The target is the terminase small subunit from Streptomycetaceae, or possibly one domain of it. The site spans several helices, neighbouring loops and both ends of the chain.

Target sequence: MAYYELAKSYRLAQATRTGKKNAKRNIRLHDEVATAVNRQMVSDKRMLGLRALKPSHYVDAAITLVREVPVADLIKAADDFRDQHLGEEGGSASANHYSISTKNDEWLDDMMDELLLANTTGLHGHMINVIVQSLLAQLQAEAPA

Starting antibody Fv: VH: EVQLVESGGGLVQPKGSLKLSCAASGFTFSDYYMNWVRQAPGKGLEWVARIRPGLLGYVTYYADSVKDRFTISRDDSQSMLYLQMNNLKTEDTAMYYCVRGAFDYWGQGTSVTVSS VL: DIQMTQSPASLSASVGETVTITCRASGNIDFVVAWFQQKQGKSPQLLVYNANNLVDGVPSRFSGSGSGTQYSLKINSLQPEDFGSYYCQHNEISSATFGGGTKLEIK

Predicted structure:
């Protein structure tokens, strides 16, 4: 479940601060996606009492959530995200460094290779945004009304 | 109103097959993980299987006790969840519940009895 | 896989008493614990999710607590409608695990 992966990312990041196992990755999120992460994070901090919760935990958990999804489905979702944002150059996006697990960092490299082989490397940024949106949707679905 | 209605239970002989259905309404079925949970007579709850929503690739998961014998599937266009049960054993005798992903809504269950 | 050890297996109590049901996980599950009530002949009902969050409509005499590997459900001032079976549960992506259950009976 998405909340379990978020909790695991939070716990692993706390241990890694003493053991230095996480990778830093430059990721560009659209402002709407980054804002949605921040809203979810504020709500989860209050609900769960996790004071050191950060956007990095959401990005890391999001990647974990989709590692079993077929690459073709992720490419299609990224393509759909791009089409939904066509004509909006100002769907402004910011690059930030996110601390993620080594396994997820390696998976992102493998994913870039798959995009290269499919001649779709322009979808990399859109794919990451869709992956993050998928986590947020699952967190909301896992919280009973 | 969220509703989950199971059907397809009954009496079946060991090594037989049975397919359970669950009709969902009152929510966007395609957005949710779905589960089957069972309860043998007088016993506790046992999770059986889960299927992810289409956005997450419809990936399926099974309890070890049913792996390779049971198949969970869904039809999002009809808001239906299914459990195909093959090579049934007497220990599969239980009430089977259709359960929404957060375990917040449960059907009334359908009874399966596996006996000679 | 995480194992959930629930105790006690059965409990007798009088109306008005306070009871506590405990669940212990074989590894750290953080806040990812739910509690269910099942009355005889009925489907289970979710009471508490993410360790300490009450579902809307659940009476405030129910409360969940815990951290790490140990979690509890407390029922203050028992009412006649509270008798039944209670289950804890942990969820992961690939599995869900229920505790063995606690049958709460009127004394």
């Amino acid at each position: 479940m998405a909340y379990y992966e978020l909790a695991k990312s939070y716990r692993l990041a706390q241990a890694t601060r003493t053991g230095k196992k996480n990778a830093k990755r430059n990721i560009r999120l659209h402002d709407e996606v980054a804002t949605a992460v921040n809203r979810q994070m504020v709500s989860d901090k209050r609900m769960l009492g996790l004071r050191a919760l950060k956007p990095s935990h959401y990005v890391d958990a999001a990647i974990t959530l989709v590692r079993e999804v077929p690459v073709a489905d992720l490419i299609k979702a990224a393509d759909d995200f791009r089409d939904q944002h066509l004509g909006e150059e100002g769907g402004s996006a910011s690059a930030n460094h996110y601390s993620i697990s080594t396994k997820n960092d390696e998976w992102l490299d493998d994913m870039m290779d798959e995009l290269l082989l499919a001649n779709t490397t322009g979808l990399h940024g859109h794919m990451i945004n869709v992956i993050v949106q998928s986590l947020l949707a699952q967190l909301q679905a896992e919280a009973p009304a | 109103e969220v509703q989950l209605v199971e059907s397809g239970g009954g009496l079946v002989q060991p090594k037989g097959s049975l397919k359970l259905s669950c009709a969902a309404s009152g929510f966007t079925f395609s957005d949710y993980y779905m589960n089957w949970v069972r309860q043998a007579p007088g016993k506790g709850l046992e999770w059986v299987a889960r299927i992810r929503p289409g956005l997450l690739g419809y990936v399926t998961y099974y309890a070890d006790s049913v792996k390779d014998r049971f198949t969970i599937s869904r039809d999002d266009s009809q808001s239906m969840l299914y459990l195909q049960m093959n090579n049934l054993k007497t220990e599969d005798t239980a009430m089977y519940y259709c359960v929404r992903g957060a375990f917040d809504y449960w059907g009334q269950g359908t009874s399966v009895t596996v006996s000679s | 896989d995480i194992q959930m050890t629930q105790s006690p297996a059965s409990l007798s109590a009088s109306v008005g008493e306070t009871v506590t049901i405990t669940c212990r996980a074989s590894g750290n599950i953080d806040f990812v614990v739910a509690w269910f009530q099942q009355k005889q002949g009925k489907s289970p009902q979710l009471l508490v999710y993410n360790a300490n969050n009450l579902v809307d409509g659940v009476p405030s005499r129910f409360s969940g607590s815990g951290s790490g590997t140990q979690y509890s459900l407390k029922i203050n001032s028992l009412q006649p409608e509270d008798f039944g079976s209670y289950y804890c549960q942990h969820n992961e992506i690939s599995s869900a695990t229920f505790g063995g259950g606690t049958k709460l009976e009127i004394k």

All structures here, and all verdicts on whether binding rises, falls or holds, are computed rather than measured. Numbering is sequential along each chain, and antibody residues are marked heavy or light. Each candidate is compared with the template, the best design so far.

## Candidate 1

Does binding get worse or better with heavy P53T, light N53K and light E92D? Far worse, by prediction. In the template, light Asn53 rests on target Met47, light Glu92 contacts target Met1 and Tyr4, and heavy Pro53 grazes target Gln138. The candidate has no reliable pose, and no single mutation can be blamed.

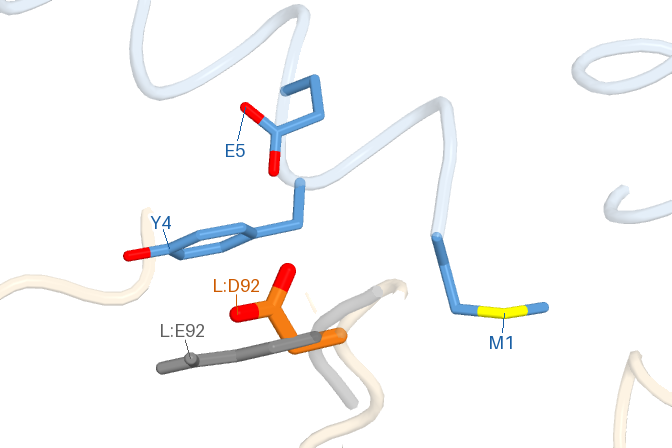
Light E92D is overlaid on the template pose, old side chain gray and new orange, with target Met1, Tyr4 and Glu5 in blue. Each close-up shows one of several predicted models, with close polar atoms joined by dashes; the text follows the consensus of the predictions, so the two can differ.

## Candidate 2

Are heavy V59L, heavy A102E and light Y49R expected to enhance or reduce affinity? Neither, so the template stays. Heavy Leu59 adds packing against target Glu68 and Val69, and heavy position 102 shifts from target Glu142 to Ala141. Light Arg49 keeps target Pro144 but loses Met47. Gains and losses may cancel.

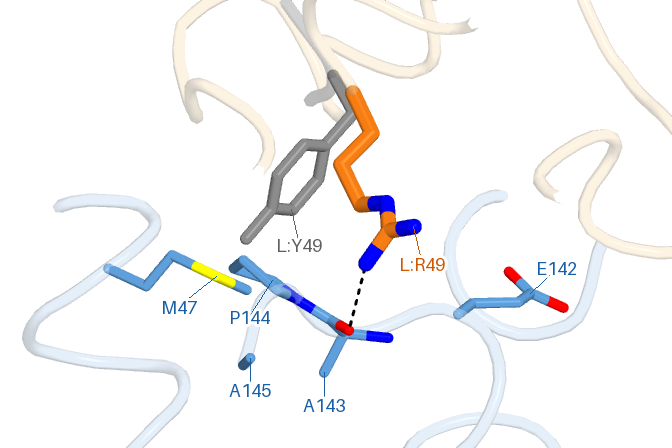
Light Y49R is shown with target Met47 and Pro144.

## Candidate 3

Would you agree that heavy Y32F, R52K and D104L make a better binder? No, predicted binding is far worse. In the template, heavy Arg52 hydrogen-bonds to the backbone of target Leu65, while heavy Tyr32 and Asp104 meet target Ala141 and Pro144 respectively. Lysine might miss that bond, but no dependable pose confirms it.

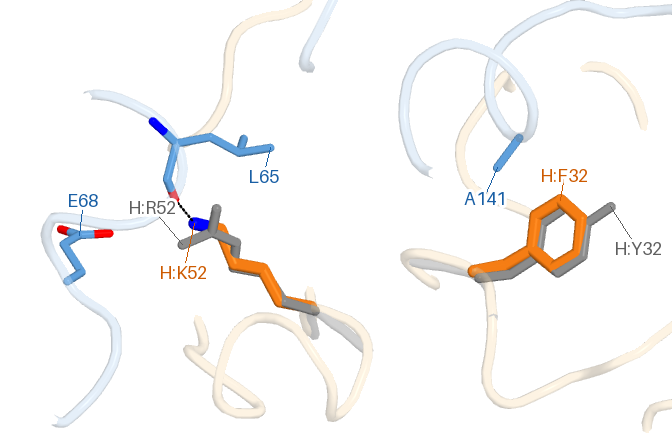
Heavy R52K and Y32F appear with target Leu65, Glu68 and Ala141.

## Candidate 4

How does heavy L56N affect the bound state? The modelled complex is greatly destabilised. Heavy Leu56 lies against target Leu65 and Gln138, whereas the asparagine candidate cannot be confidently placed. A polar amide probably replaces this hydrophobic packing poorly.

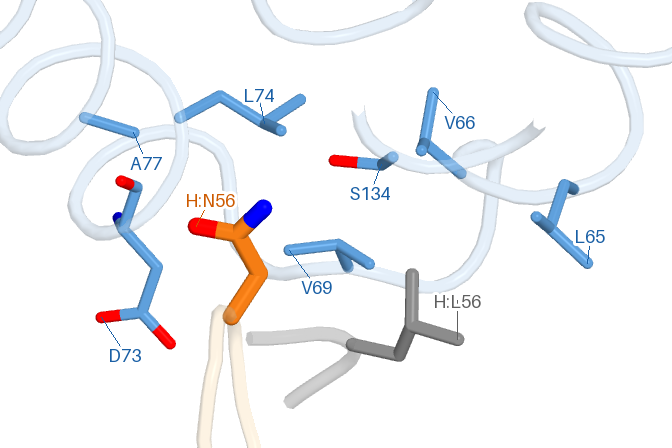
Heavy L56N is overlaid on the template pose near target Leu65, Val66 and Val69.

## Candidate 5

Is binding worse or better with heavy P53T, light E92D and light I93L? Better, by prediction, and all three enter the template. Heavy Thr53 still grazes target Gln138, light Asp92 keeps target Met1 and Tyr4, and light Leu93 keeps target Glu5 and Leu65, so contacts do not explain the gain. Comparison with candidate 1 suggests that light N53K hurts, light I93L helps, or both.

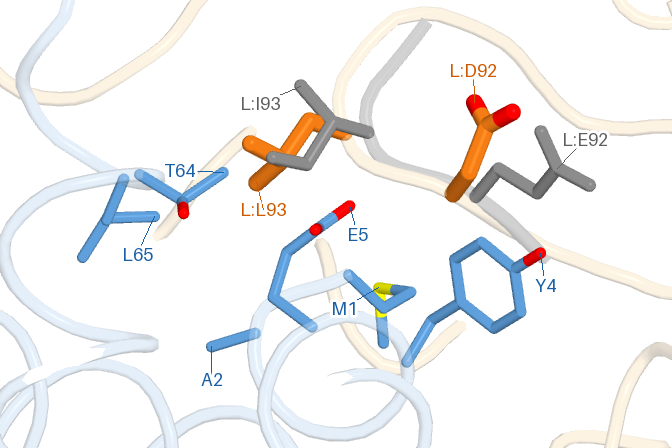
Light I93L and E92D appear with target Met1, Tyr4, Glu5 and Leu65.

## Candidate 6

Should heavy L55R, heavy G57A and light D92E raise or lower affinity? They are expected to lower it sharply. In the template, heavy Leu55 meets target Ser134, heavy Gly57 skims target Val69, Pro70 and Asp73, and light Asp92 contacts target Met1 and Tyr4. Extra bulk might crowd the heavy loop, but the new pose is too uncertain to tell.

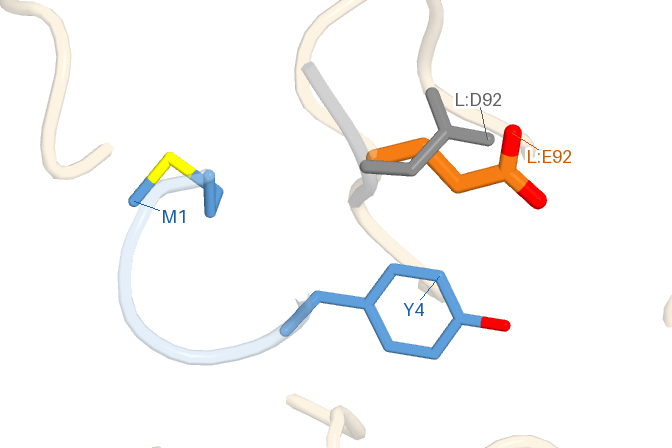
Light D92E is overlaid on the template pose beside target Met1 and Tyr4.

## Candidate 7

Is it fair to claim that heavy Y33S improves on the template? No, it is predicted to bind far worse. Heavy Tyr33 leans on target Gln138, and with serine no convincing pose emerges. The small side chain probably cannot fill the ring's space.

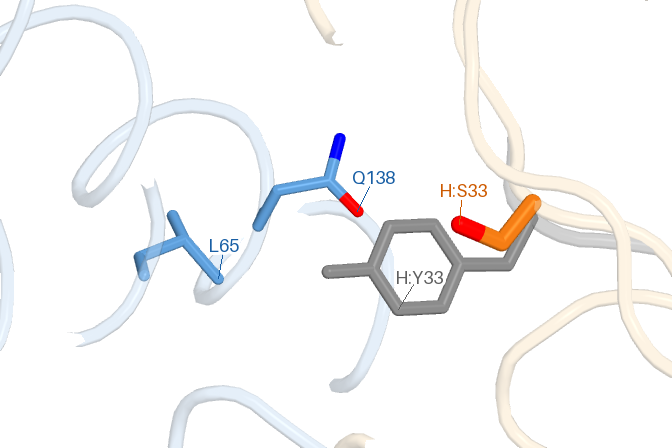
Heavy Y33S is overlaid on the template pose near target Leu65 and Gln138.

## Candidate 8

What does heavy R50E do to the bound state? It strongly destabilises the computed complex, leaving the pose unresolved. Heavy Arg50 only brushes target Met1, which does not explain the loss. Reversing the charge may disturb local electrostatics or the neighbouring loops.

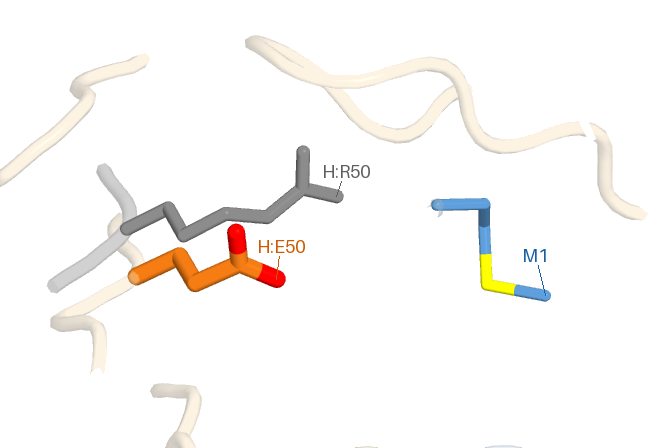
Heavy R50E is shown with target Met1.

## Candidate 9

Does light Y49W make binding worse or better? Better, by prediction, and it joins the template. At this framework position, tyrosine touches target Pro144, while tryptophan also reaches target Tyr3, Met47 and Ala143. Its broader ring seems to bridge this largely nonpolar patch. Heavy Asp104 also gains a hydrogen bond to the backbone of target Ala145.

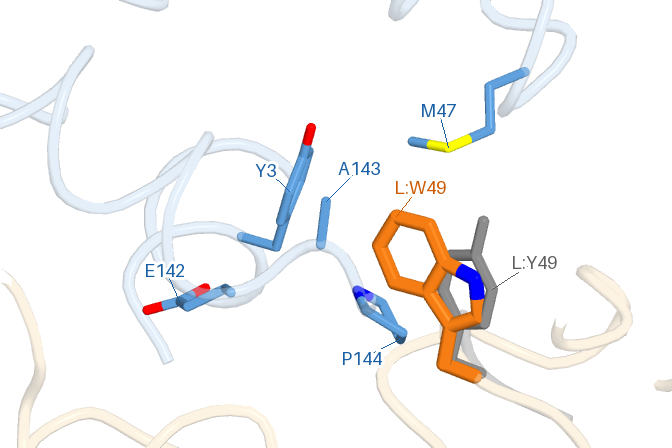
Light Y49W appears with target Tyr3, Met47, Ala143 and Pro144.

## Candidate 10

Are heavy R52N, light N28R and light D92F likely to enhance or reduce affinity? They are expected to reduce it. Heavy Asn52 loses arginine's hydrogen bond to the backbone of target Leu65, and light Arg28 puts a positive charge beside target Arg11. Either could be costly. Light Phe92 retains the contacts with target Met1 and Tyr4.

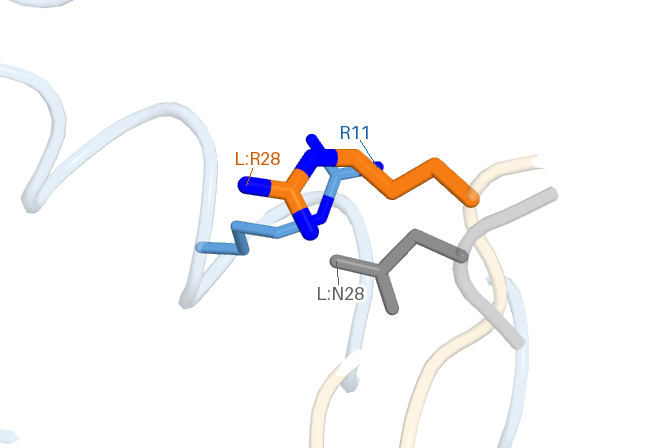
Light N28R is shown with target Arg11.

## Candidate 11

Would you agree that heavy A102L, light I29L and light N91G give a better binder? No, predicted binding is far worse, with no trustworthy pose. In the template, heavy Ala102 meets target Glu142, light Ile29 grazes target Tyr4, and light Asn91 touches target Met1. Crowding or a looser light CDR3 could contribute.

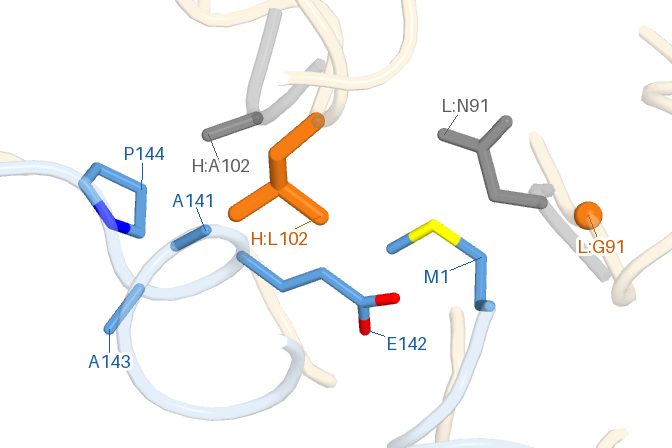
Heavy A102L and light N91G appear with target Met1 and Glu142.

## Candidate 12

How would you describe the effect of light N91D on the bound state? Its modelled stability is about the same, so the template stays. Aspartate keeps asparagine's packing on target Met1 and adds hydrogen bonds to its backbone. Losses elsewhere, including the bond from heavy Asp104 to target Ala145, may offset these.

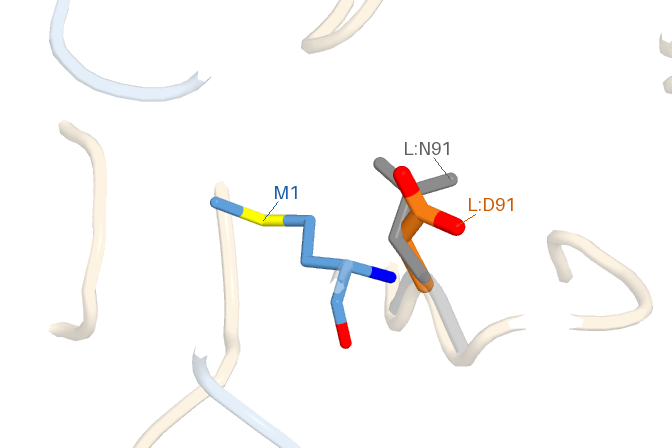
Light N91D is shown with target Met1.

## Candidate 13

Does binding get worse or better with heavy R100F? Far worse, by prediction, and the candidate cannot be reliably placed. Heavy Arg100 hardly reaches target Ala145, so direct contact explains little. It may instead support the shape of heavy CDR3.

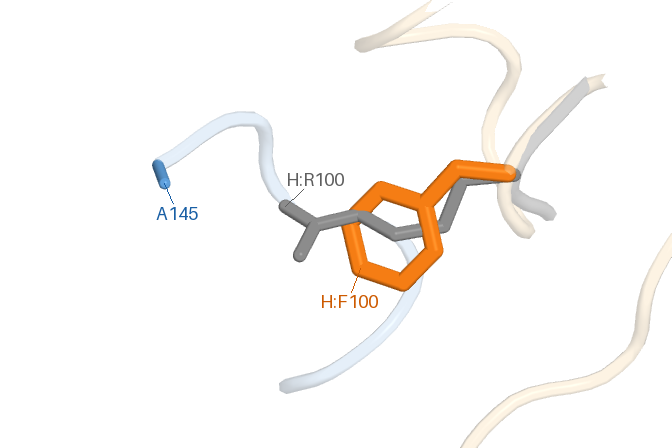
Heavy R100F is overlaid on the template pose near target Ala145.

## Candidate 14

Should heavy Y32W, heavy R100W and light N50I raise or lower affinity? A large drop is expected. Heavy Trp32 adds target Glu142 to its contacts, and light Ile50 adds target Tyr4. However, heavy Trp100 has no steady partner, and light Asp30, Phe31 and Leu93 each lose some packing. Given candidate 13, removing heavy Arg100 is a plausible cause.

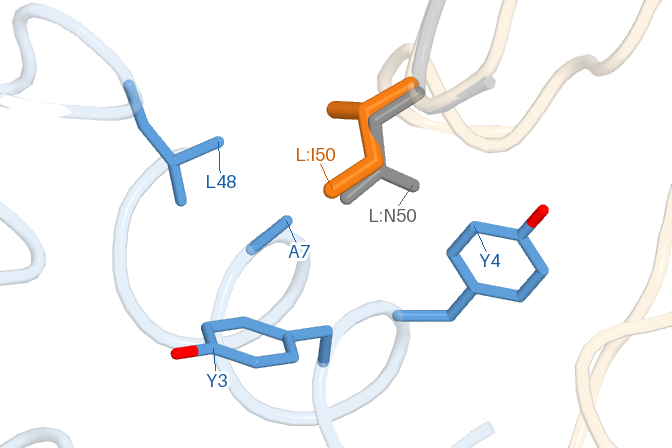
Light N50I appears with target Tyr4 and Leu48, with the template overlaid on the new pose.

## Candidate 15

Is it fair to claim that heavy A102Y, light V55I and light D92L beat the template? No, computed binding is far worse, and the pose is uncertain. In the template, heavy Ala102 touches target Glu142, light Val55 touches target Pro144, and light Asp92 contacts target Met1 and Tyr4. As in candidate 11, a bulky hydrophobic residue at heavy 102 is suspect but not isolated.

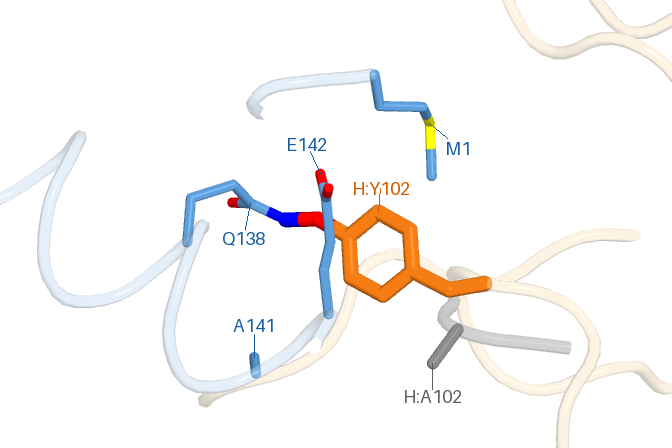
Heavy A102Y is shown with target Met1, Gln138, Ala141 and Glu142.

## Candidate 16

How do heavy A102G, light V33L and light D92E affect the bound state? The modelled complex is stabilised, and all three are kept. Heavy Gly102 eases off target Glu142, perhaps making room for heavy Tyr33, which now hydrogen-bonds to that glutamate. Light position 33 still has no steady target contact. Light Glu92 keeps target Tyr4 but loses the backbone bond to Met1. No mutation can be credited alone.

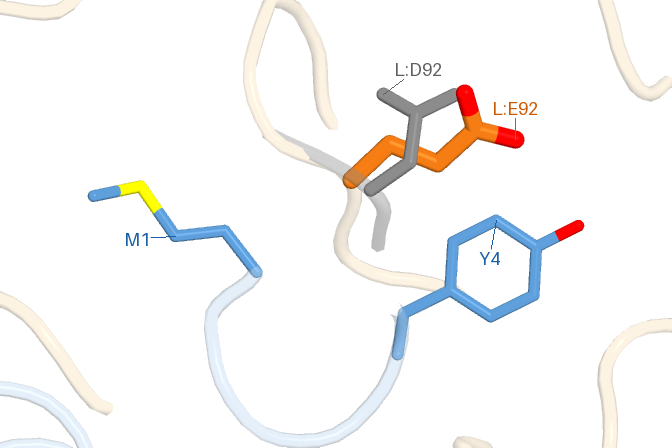
Light D92E appears with target Met1 and Tyr4.

## The best design

Which design ranks highest? Candidate 16 does, with predicted binding far better than the start. It carries heavy P53T and A102G with light V33L, Y49W and I93L, while light position 92 is back to glutamate.

Final sequence: VH: EVQLVESGGGLVQPKGSLKLSCAASGFTFSDYYMNWVRQAPGKGLEWVARIRTGLLGYVTYYADSVKDRFTISRDDSQSMLYLQMNNLKTEDTAMYYCVRGGFDYWGQGTSVTVSS VL: DIQMTQSPASLSASVGETVTITCRASGNIDFVLAWFQQKQGKSPQLLVWNANNLVDGVPSRFSGSGSGTQYSLKINSLQPEDFGSYYCQHNELSSATFGGGTKLEIK

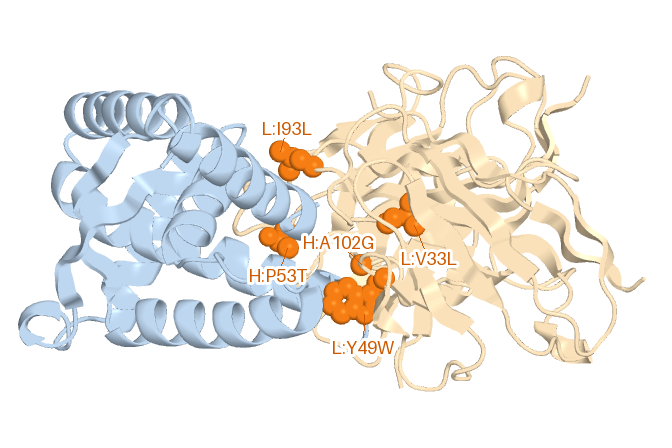
The final complex shows the target in pale blue and the binder in pale orange, with side chains that differ from the start as orange spheres.

## What does this target want from a binder?

On the light chain, the predictions favor a broad aromatic at 49, spanning target Tyr3, Met47, Ala143 and Pro144. The best design also keeps hydrophobic light Phe31, Val32 and Leu93 against the target's N-terminal region, and acidic light Asp30 paired with target Arg11.

On the heavy chain, they favor tyrosine at 33 beside target Glu142, hydrophobic leucine at 56 against target Val69 and Gln138, and arginines at 50 and 100 despite their sparse contacts. Arginine at heavy 52, bonded to the backbone of target Leu65, and a small residue at heavy 102 also look useful, though only combined mutations support this.

The predictions argue against serine at heavy 33, asparagine at heavy 56, an acid at heavy 50 and aromatics at heavy 100. More tentatively, they disfavor bulky hydrophobic residues at heavy 102 and positive charges at light 28 and 53.